# Substitutions in a minibinder against Cmr5

The target was the bacterial CRISPR type III-B/RAMP module-associated protein Cmr5.

Target sequence: MNVETKCAHYGSRIVDQAADRKKVETVTRNSLGVLREQGIFAFYLYLQYRSKEGGSLVWQQVKALWRDQEVGPLMSGGGNDRQQVIALTKDLNDLLLARQVAERALIYALYGLRAGG

Starting binder sequence: SLSPAERYAEYLKERAKANGKILDEAKEKLKNNPGSLSKKELARIRAQAQLTLSEAPEEAKEFRAALEEIISIVNKLL

In silico complex, binder last:
């Protein structure tokens, strides 16, 4: 099984489940910028802030990716989403992998959202 | 001060260094004591190698082959 395939899978689910493709594209693009510039916790907060504009969809797919057995899983503990995201920031290897797979999935989602228009 | 693009480029350089160390340590463990690695640790090593391989230049043949070897070893252990 290939982790790149999993990134594409969850990225495609963002595209497939987008009710308003323009709003979801905007949130996906902006959250990728937040992820790259400010890190995982800021990324999580931004998606909650934009929850009704597609942020919850993006968040659910990124969370599902981080819980996927093929990536390790990066999320498997208890606690609410905020607590689990904080836990990811405590291990450098987890943090690096979580950022990499999330970035890849968002890039695939952006390509699909723009192509599907 | 660095622009957002320059900060991301610096992050990518530091990420590449950190990932290289992770994969070097993983290769040593896979060679010397593979039984010490859990299925979770093996899946993490494979995921990291696959991501690094996807970003590696096509002309970096020896580097790519080393990553493919890591993936192959982990697949046999899982």
């Amino acid at each position: 099984m290939n982790v790149e395939t999993k990134c594409a899978h969850y990225g495609s689910r963002i595209v497939d489940q987008a009710a308003d493709r323009k709003k979801v594209e905007t949130v996906t693009r902006n959250s990728l910028g937040v992820l790259r510039e400010q890190g995982i916790f800021a990324f999580y907060l931004y998606l909650q802030y934009r929850s009704k504009e597609g942020g919850s969809l993006v968040w659910q797919q990124v969370k599902a990716l981080w819980r996927d057995q093929e990536v390790g899983p990066l999320m498997s503990g208890g606690g609410n989403d905020r607590q689990q995201v904080i836990a990811l920031t405590k291990d450098l290897n987890d943090l690096l992998l979580a950022r990499q797979v999330a970035e890849r999935a968002l890039i695939y989602a952006l390509y699909g959202l723009r192509a599907g228009g | 001060s660095l622009s957002p693009a320059e900060r991301y480029a610096e992050y990518l350089k530091e990420r590449a260094k950190a990932n290289g160390k992770i994969l070097d340590e993983a290769k040593e463990k896979l060679k010397n004591n593979p039984g010490s690695l859990s299925k979770k640790e093996l899946a993490r090593i494979r995921a990291q190698a696959q991501l690094t391989l996807s970003e590696a230049p096509e002309e970096a043949k020896e580097f790519r082959a080393a990553l493919e070897e890591i993936i192959s070893i982990v697949n046999k252990l899982l």

All structures and binding effects described here were predicted by computation, not measured.

## 1. Tyr8Gln/Arg15Ser/Arg46His

Tyr8Gln/Arg15Ser/Arg46His gave a much poorer predicted binder than the starting design, the first parent. On binder helix 1, Tyr8 had hydrogen-bonded to target Arg36 and Glu103, and Arg15 had formed a salt bridge with Glu103. On helix 2, Arg46 had paired with target Glu70. The variant could not be placed reliably on the target, perhaps because it disturbed these polar contacts together.

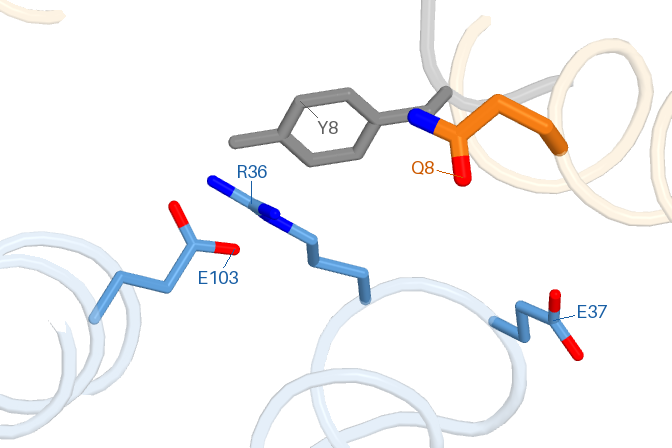
Tyr8Gln is shown with the old side chain in gray, the new one in orange, and target Arg36, Glu37 and Glu103 in blue. Here and below, any dashes link polar atoms that lie close in one sampled model; the text goes by what most predictions agree on, which may be fewer bonds.

## 2. Lys40Leu/Glu55Tyr

Lys40Leu/Glu55Tyr was predicted to impair binding severely. At opposite ends of binder helix 2, Lys40 had rested against Gly72 in a target loop, and Glu55 had formed a salt bridge with target Arg104. Both charges were removed and no dependable complex emerged, but the old contacts did not explain so large an effect.

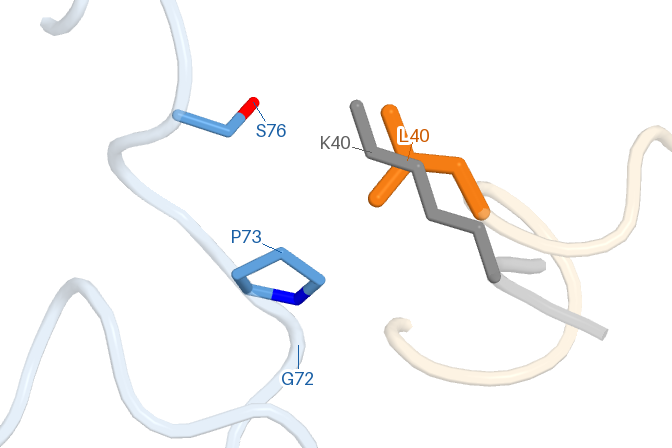
Lys40Leu is shown beside target Gly72, Pro73 and Ser76.

## 3. Tyr8His/Tyr11Trp/Arg44Leu

With Tyr8His/Tyr11Trp/Arg44Leu, predicted affinity was far lower. Arg44 on binder helix 2 had hydrogen-bonded to the backbone of target Val71 and Pro73 and paired with Asp94, interactions that a leucine side chain cannot make. The binding mode became uncertain, although altering binder Tyr8, or Tyr11 where it met target Arg99, may also have contributed.

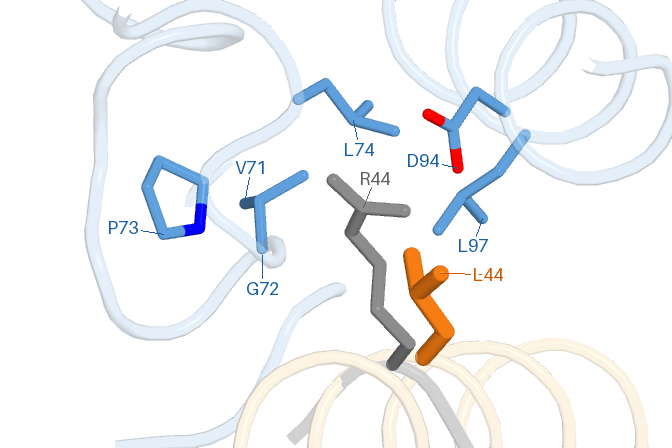
Arg44Leu is shown with target Val71 to Leu74, Asp94 and Leu97.

## 4. Arg15Ile/Gln50Arg

Arg15Ile/Gln50Arg was predicted to be strongly deleterious. Gln50 on binder helix 2 had hydrogen-bonded to the backbone of target Met1 and Val3, where a longer, charged arginine may have fitted poorly. Isoleucine also could not replace the salt bridge from binder Arg15 to target Glu103. No convincing complex was obtained, and the two effects could not be separated.

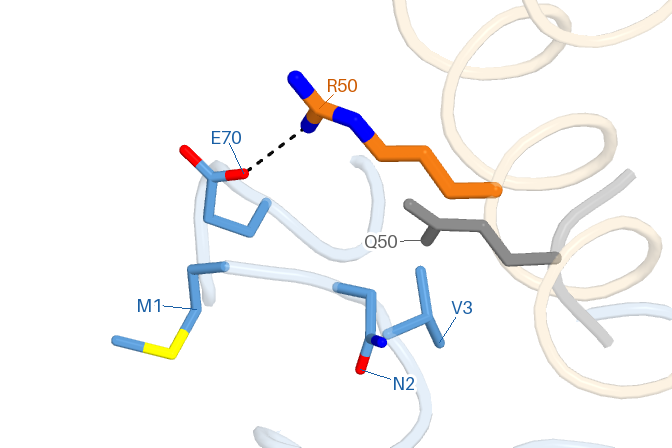
Gln50Arg is shown near target Met1, Asn2, Val3 and Glu70.

## 5. Lys40Ile/Ala43Arg

Lys40Ile/Ala43Arg was predicted to improve binding, and the variant became the parent. Ala43 on binder helix 2 had only grazed the target, whereas arginine lay against target Gln69 and Gly72 and hydrogen-bonded to their backbone. Binder Ile40 kept the Gly72 contact, while Arg44 exchanged packing against target Gly72 for Leu97. A long hydrogen-bond donor plausibly suited the backbone carbonyls here, although neither substitution was tested alone.

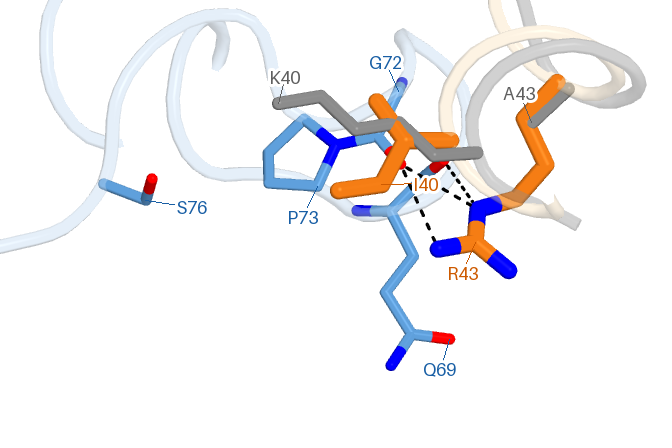
Ala43Arg and Lys40Ile are shown with target Gln69, Gly72, Pro73 and Ser76.

## 6. Arg44Met/Ser54Phe

Arg44Met/Ser54Phe was expected to hurt binding greatly. Methionine could mimic the packing of binder Arg44 against target Leu74 and Leu97, but not its bonds to Pro73 and Asp94. Further along binder helix 2, phenylalanine removed the Ser54 hydroxyl that had bonded to target Arg104. Either polar loss might explain why the variant had no well-defined placement.

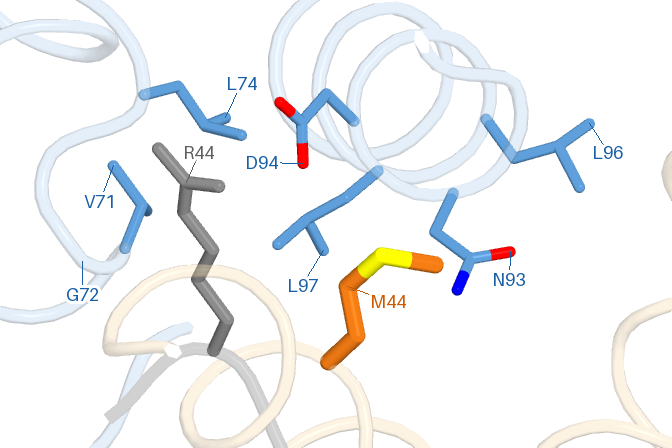
Arg44Met is overlaid on the parent's pose near target Leu74, Asp94 and Leu97.

## 7. Arg44Ser/Gln50Leu

The Arg44Ser/Gln50Leu variant was a far poorer predicted binder. Serine was probably too short to reach target Pro73 and Asp94, and leucine lacked the amide through which binder Gln50 had bonded to the backbone of target Val3. Two polar attachments of helix 2 were thus removed together, and no reliable complex was modelled.

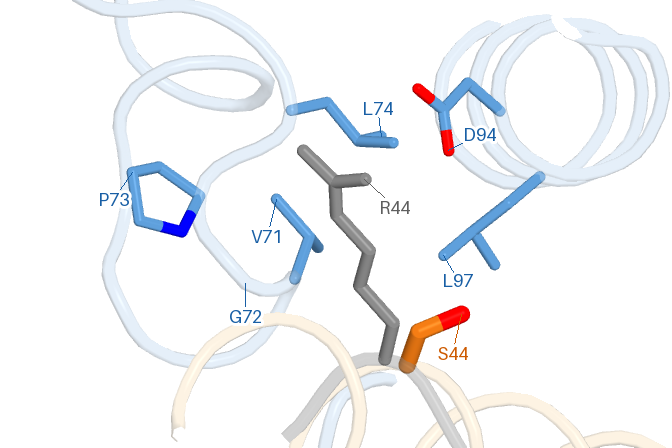
Arg44Ser is superimposed on the parent's pose beside target Pro73, Leu74, Asp94 and Leu97.

## 8. Tyr8Glu/Arg15Gln

Predicted affinity was much higher with Tyr8Glu/Arg15Gln, and both substitutions were carried forward. On binder helix 1, Glu8 formed a salt bridge with target Arg36 in place of the tyrosine's hydrogen bonds and packing. Binder Gln15 still touched target Gln100 but lacked the salt bridge to Glu103, and binder Tyr11 gained packing against target Arg36 and Glu103. The new charge pair and the Tyr11 contacts may have outweighed the losses. Neither Tyr8 nor Arg15 was therefore indispensable, despite round 1.

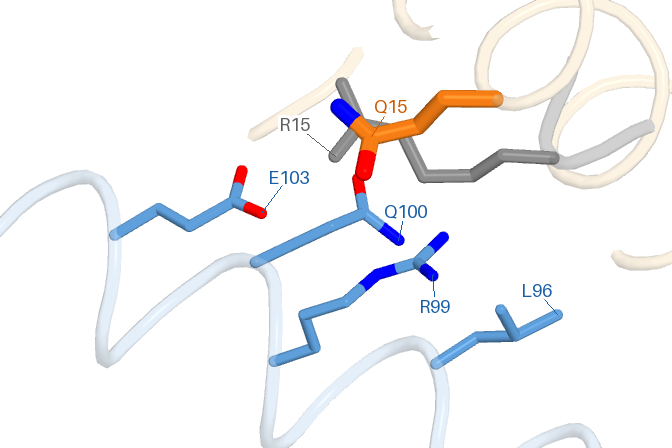
Arg15Gln is shown with target Leu96, Arg99, Gln100 and Glu103.

## 9. Ile40Lys/Arg43Phe/Gln48Phe

Ile40Lys/Arg43Phe/Gln48Phe was predicted to be deleterious and was not kept. On binder helix 2, Lys40 gained salt bridges to target Asp91 and Asp94, and Phe48 traded a hydrogen bond to target Gln100 for packing against Asn93, Leu96 and Leu97. However, binder Phe43 could not bond to the backbone of target Gln69 and Gly72, and binder Arg44 lost packing against target Asp94 and Leu97. These losses may have mattered more than the added contacts.

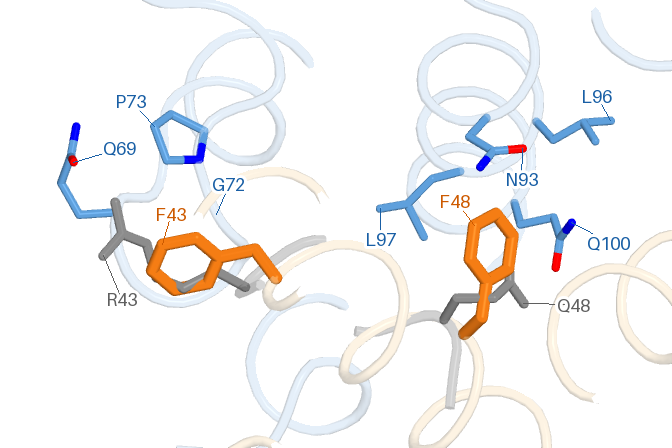
Arg43Phe and Gln48Phe are shown with target Gln69, Gly72, Asn93, Leu96, Leu97 and Gln100.

## 10. Arg44Tyr/Gln48Phe/Gln50Met

Arg44Tyr/Gln48Phe/Gln50Met lowered predicted affinity sharply. In the parent, these helix 2 residues had hydrogen-bonded to target Pro73, Gln100 and Val3, respectively. Their more hydrophobic replacements probably could not sustain that network, and tyrosine offered no charge to target Asp94. The variant's position on the target was unresolved.

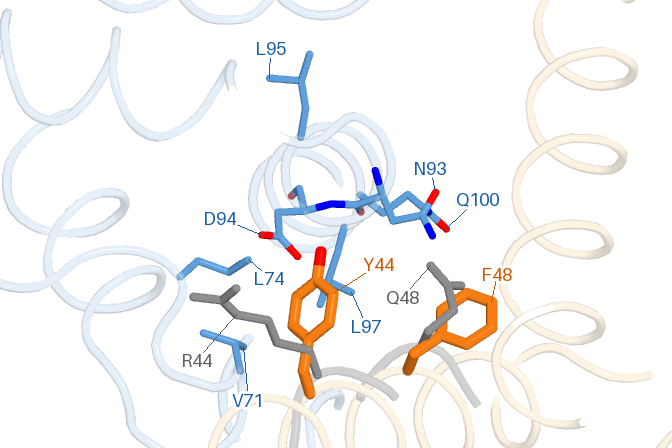
Arg44Tyr and Gln48Phe are overlaid on the parent's pose near target Leu74, Asp94, Leu97 and Gln100.

## 11. Ala18Ile/Glu41Lys/Gln48Met

Ala18Ile/Glu41Lys/Gln48Met produced a better predicted binder, which became the parent. Binder Met48 gave up the hydrogen bond to target Gln100 and settled against Leu97, a suitable partner for a flexible, nonpolar side chain. Binder Leu51 gained packing against target Val101 and Arg104, while binder Tyr11 and Ile22 lost contact with target Arg99 and Leu96, respectively. In the binder, Ile18 only brushed the target and Lys41 made no lasting contact, but effects on helix stability or overall charge could not be excluded.

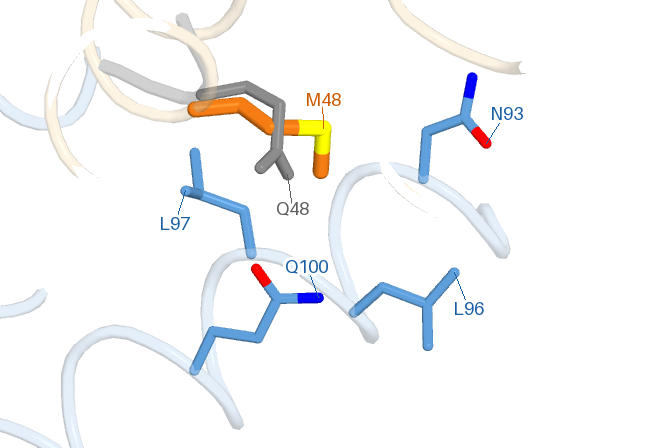
Gln48Met is shown beside target Asn93, Leu96, Leu97 and Gln100.

## 12. Leu12Tyr/Glu55Arg

Leu12Tyr/Glu55Arg was predicted to be roughly neutral, so the parent was retained. Leu12 on binder helix 1 had scarcely reached the target, whereas tyrosine hydrogen-bonded to target Arg36 and lay against Glu103. Binder Arg55 still touched target Arg104, but the salt bridge gave way to neighboring positive charges. The gain and the repulsion may have cancelled.

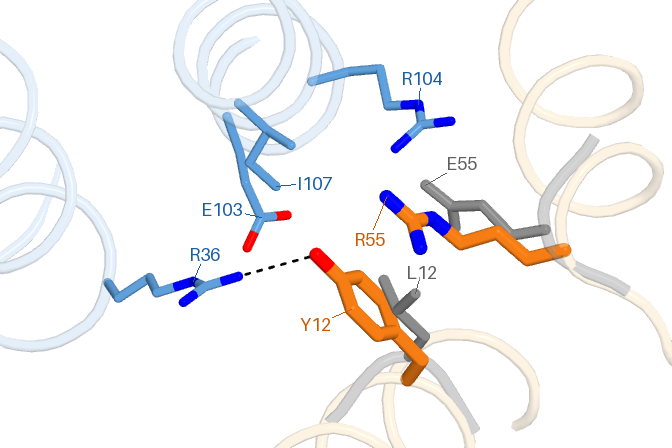
Glu55Arg and Leu12Tyr are shown with target Arg36, Glu103, Arg104 and Ile107.

## 13. Gln15Phe/Glu28Lys/Arg43Lys

Gln15Phe/Glu28Lys/Arg43Lys was predicted to impair binding greatly. Binder Lys43 kept its charge and touched target Gly72, but lost the backbone hydrogen bonds to Gln69 and Gly72. Binder Phe15 remained against target Gln100, binder position 28 had no steady contact before or after, and binder Tyr11 lost packing against target Glu103. The result suggested, without isolating it, a role for arginine's branched guanidinium group beyond its charge.

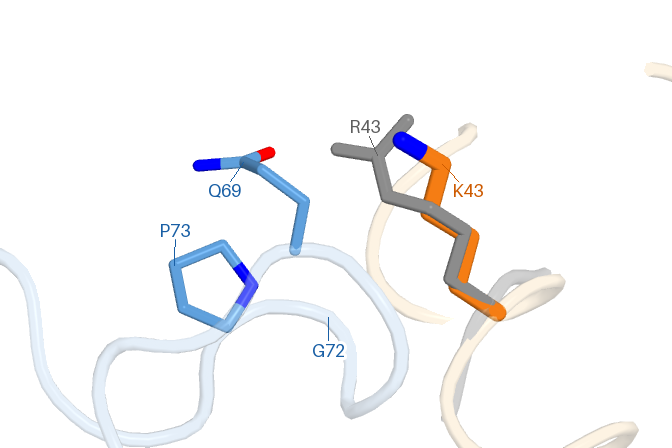
Arg43Lys is shown next to target Gln69, Gly72 and Pro73.

## 14. Arg43Glu/Glu55Arg

For Arg43Glu/Glu55Arg, predicted affinity was far below the parent's, and no credible complex was found. Binder Glu43 could not donate hydrogen bonds to the backbone of target Gln69 and Gly72. This was the likelier cause, since Glu55Arg had been tolerated in round 12, although binder Tyr12 may have masked its cost there.

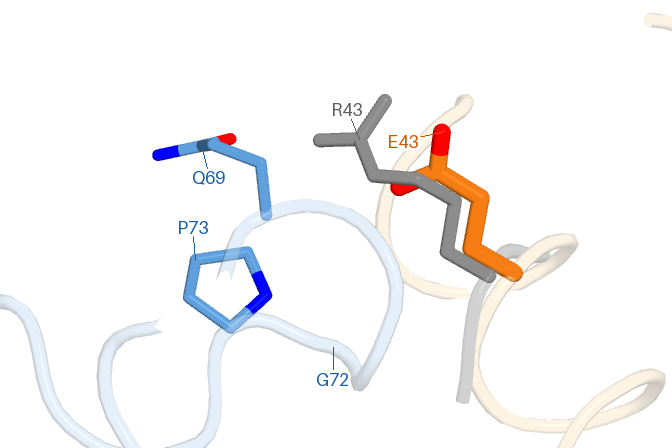
Arg43Glu is shown with target Gln69, Gly72 and Pro73.

## 15. Ile22Gln/Ala47Met

Ile22Gln/Ala47Met was expected to hurt binding severely. Ala47, midway along binder helix 2, had sat against target Val3 and Leu97, where methionine may have been too large. On helix 1, glutamine replaced the nonpolar Ile22 that had touched target Asn93. With no reliable bound structure, crowding remained an inference.

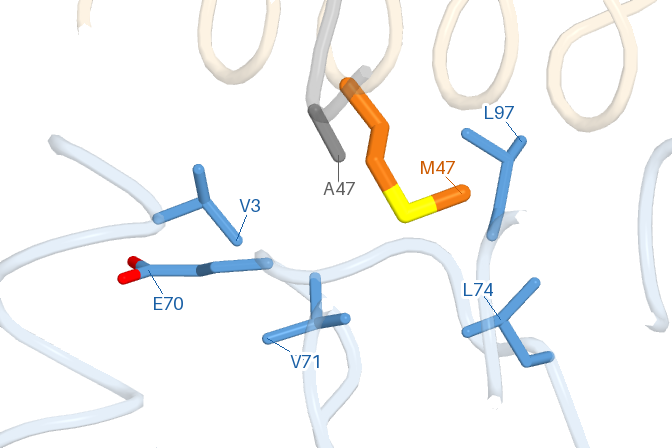
Ala47Met is shown among target Val3, Glu70, Val71, Leu74 and Leu97.

## 16. Arg44Asp/Ser54Ala

Arg44Asp/Ser54Ala yielded a much poorer predicted binder with no clear binding mode. Aspartate put a short, negative side chain where binder Arg44 had paired with target Asp94, probably turning attraction into repulsion. Binder Ser54, which lay against target Glu4 in this parent, lost its hydroxyl at the same time.

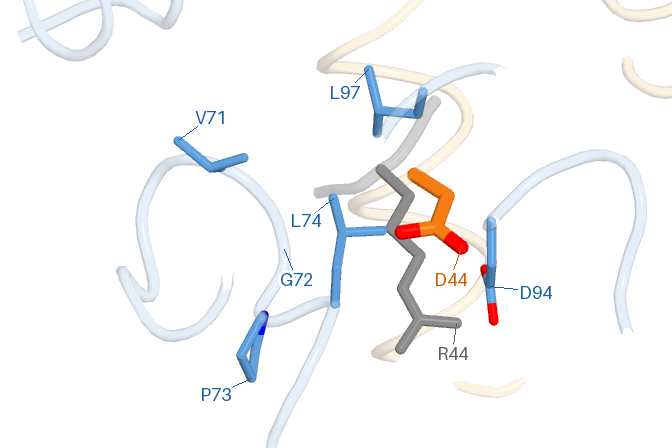
Arg44Asp is shown with target Val71 to Leu74, Asp94 and Leu97.

## 17. Arg44Lys/Leu51Arg

Arg44Lys/Leu51Arg was predicted to be highly deleterious. The binder shifted, neither new residue held a steady target contact, and binder Glu55 lost packing against target Arg104. Lysine preserved the charge of binder Arg44 but perhaps not its reach or hydrogen-bond geometry. Binder Leu51 had nestled against target Gln100, Val101 and Arg104, a site likely to disfavor another positive charge.

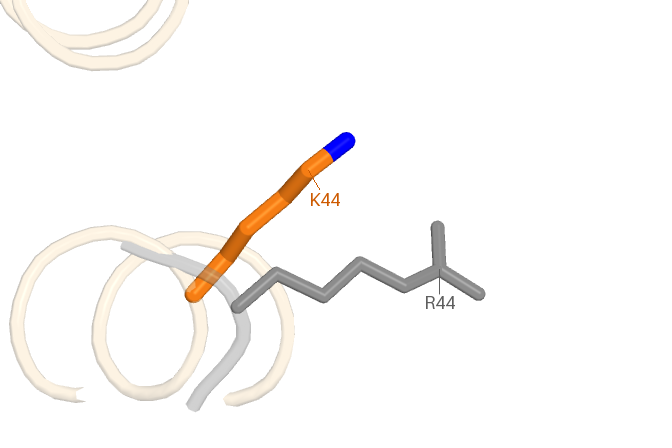
Arg44Lys is shown with the parent laid onto the new pose and no target residue close enough to draw.

## 18. Tyr11Asp/Gln50Tyr/Leu51Gln

Predicted affinity fell steeply with Tyr11Asp/Gln50Tyr/Leu51Gln, and the parent was kept. The binder lost the ring that had covered target Arg36 and Glu103, the amide that had bonded to the Val3 backbone, and the leucine beside Val101. The variant could not be positioned with confidence, and any of these losses may have contributed.

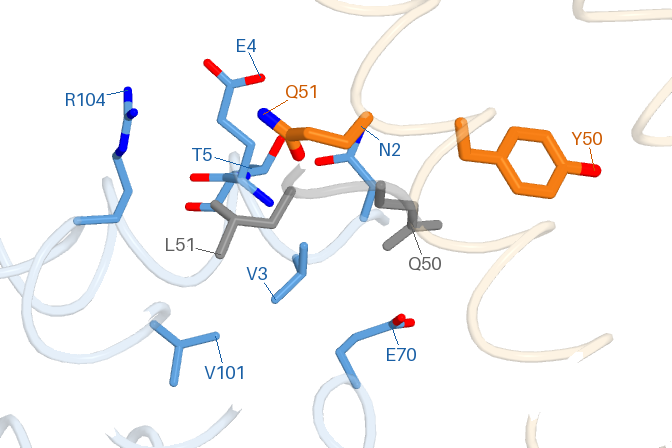
Leu51Gln and Gln50Tyr are overlaid on the parent's pose near target Asn2, Val3, Val101 and Arg104.

## Final design

The best design combined rounds 5, 8 and 11 as Tyr8Glu/Arg15Gln/Ala18Ile/Lys40Ile/Glu41Lys/Ala43Arg/Gln48Met. It was a far better predicted binder than the starting design, with a confidently modelled interface.

Final binder sequence: SLSPAEREAEYLKEQAKINGKILDEAKEKLKNNPGSLSKIKLRRIRAMAQLTLSEAPEEAKEFRAALEEIISIVNKLL

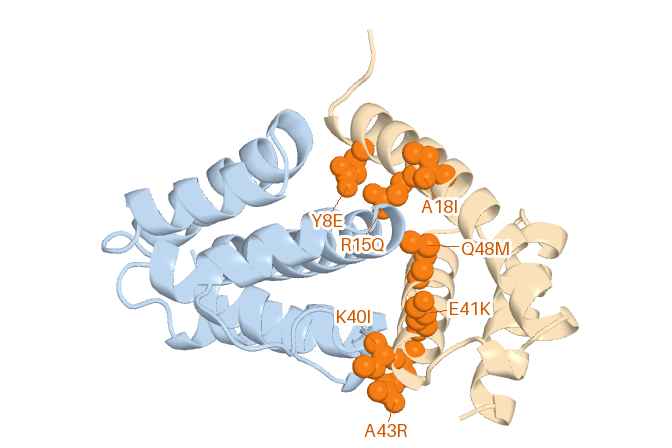
The final complex is shown with the target in pale blue, the binder in pale orange, and side chains that differ from the start as orange spheres.

## What the predictions favored

Because substitutions always came in groups, preferences at single positions were inferred. On binder helix 2, the predictions favored arginines at 43 and 44 to hydrogen-bond to the target backbone from Gln69 to Pro73, with Arg44 also pairing with target Asp94. They favored Gln50 for the backbone of target Val3, a small residue at 47, and nonpolar side chains at 48 and 51 against target Leu97 and Val101. On binder helix 1, they favored an acidic residue at 8 opposite target Arg36, tyrosine at 11 against target Arg36 and Glu103, and glutamine at 15 beside target Gln100.

The predictions disfavored every variant that replaced binder Arg43, Arg44, Gln50 or Leu51, even when lysine preserved an arginine's charge. They also cautioned against bulk at position 47, and against gaining contacts elsewhere at the expense of hydrogen bonds to the target backbone.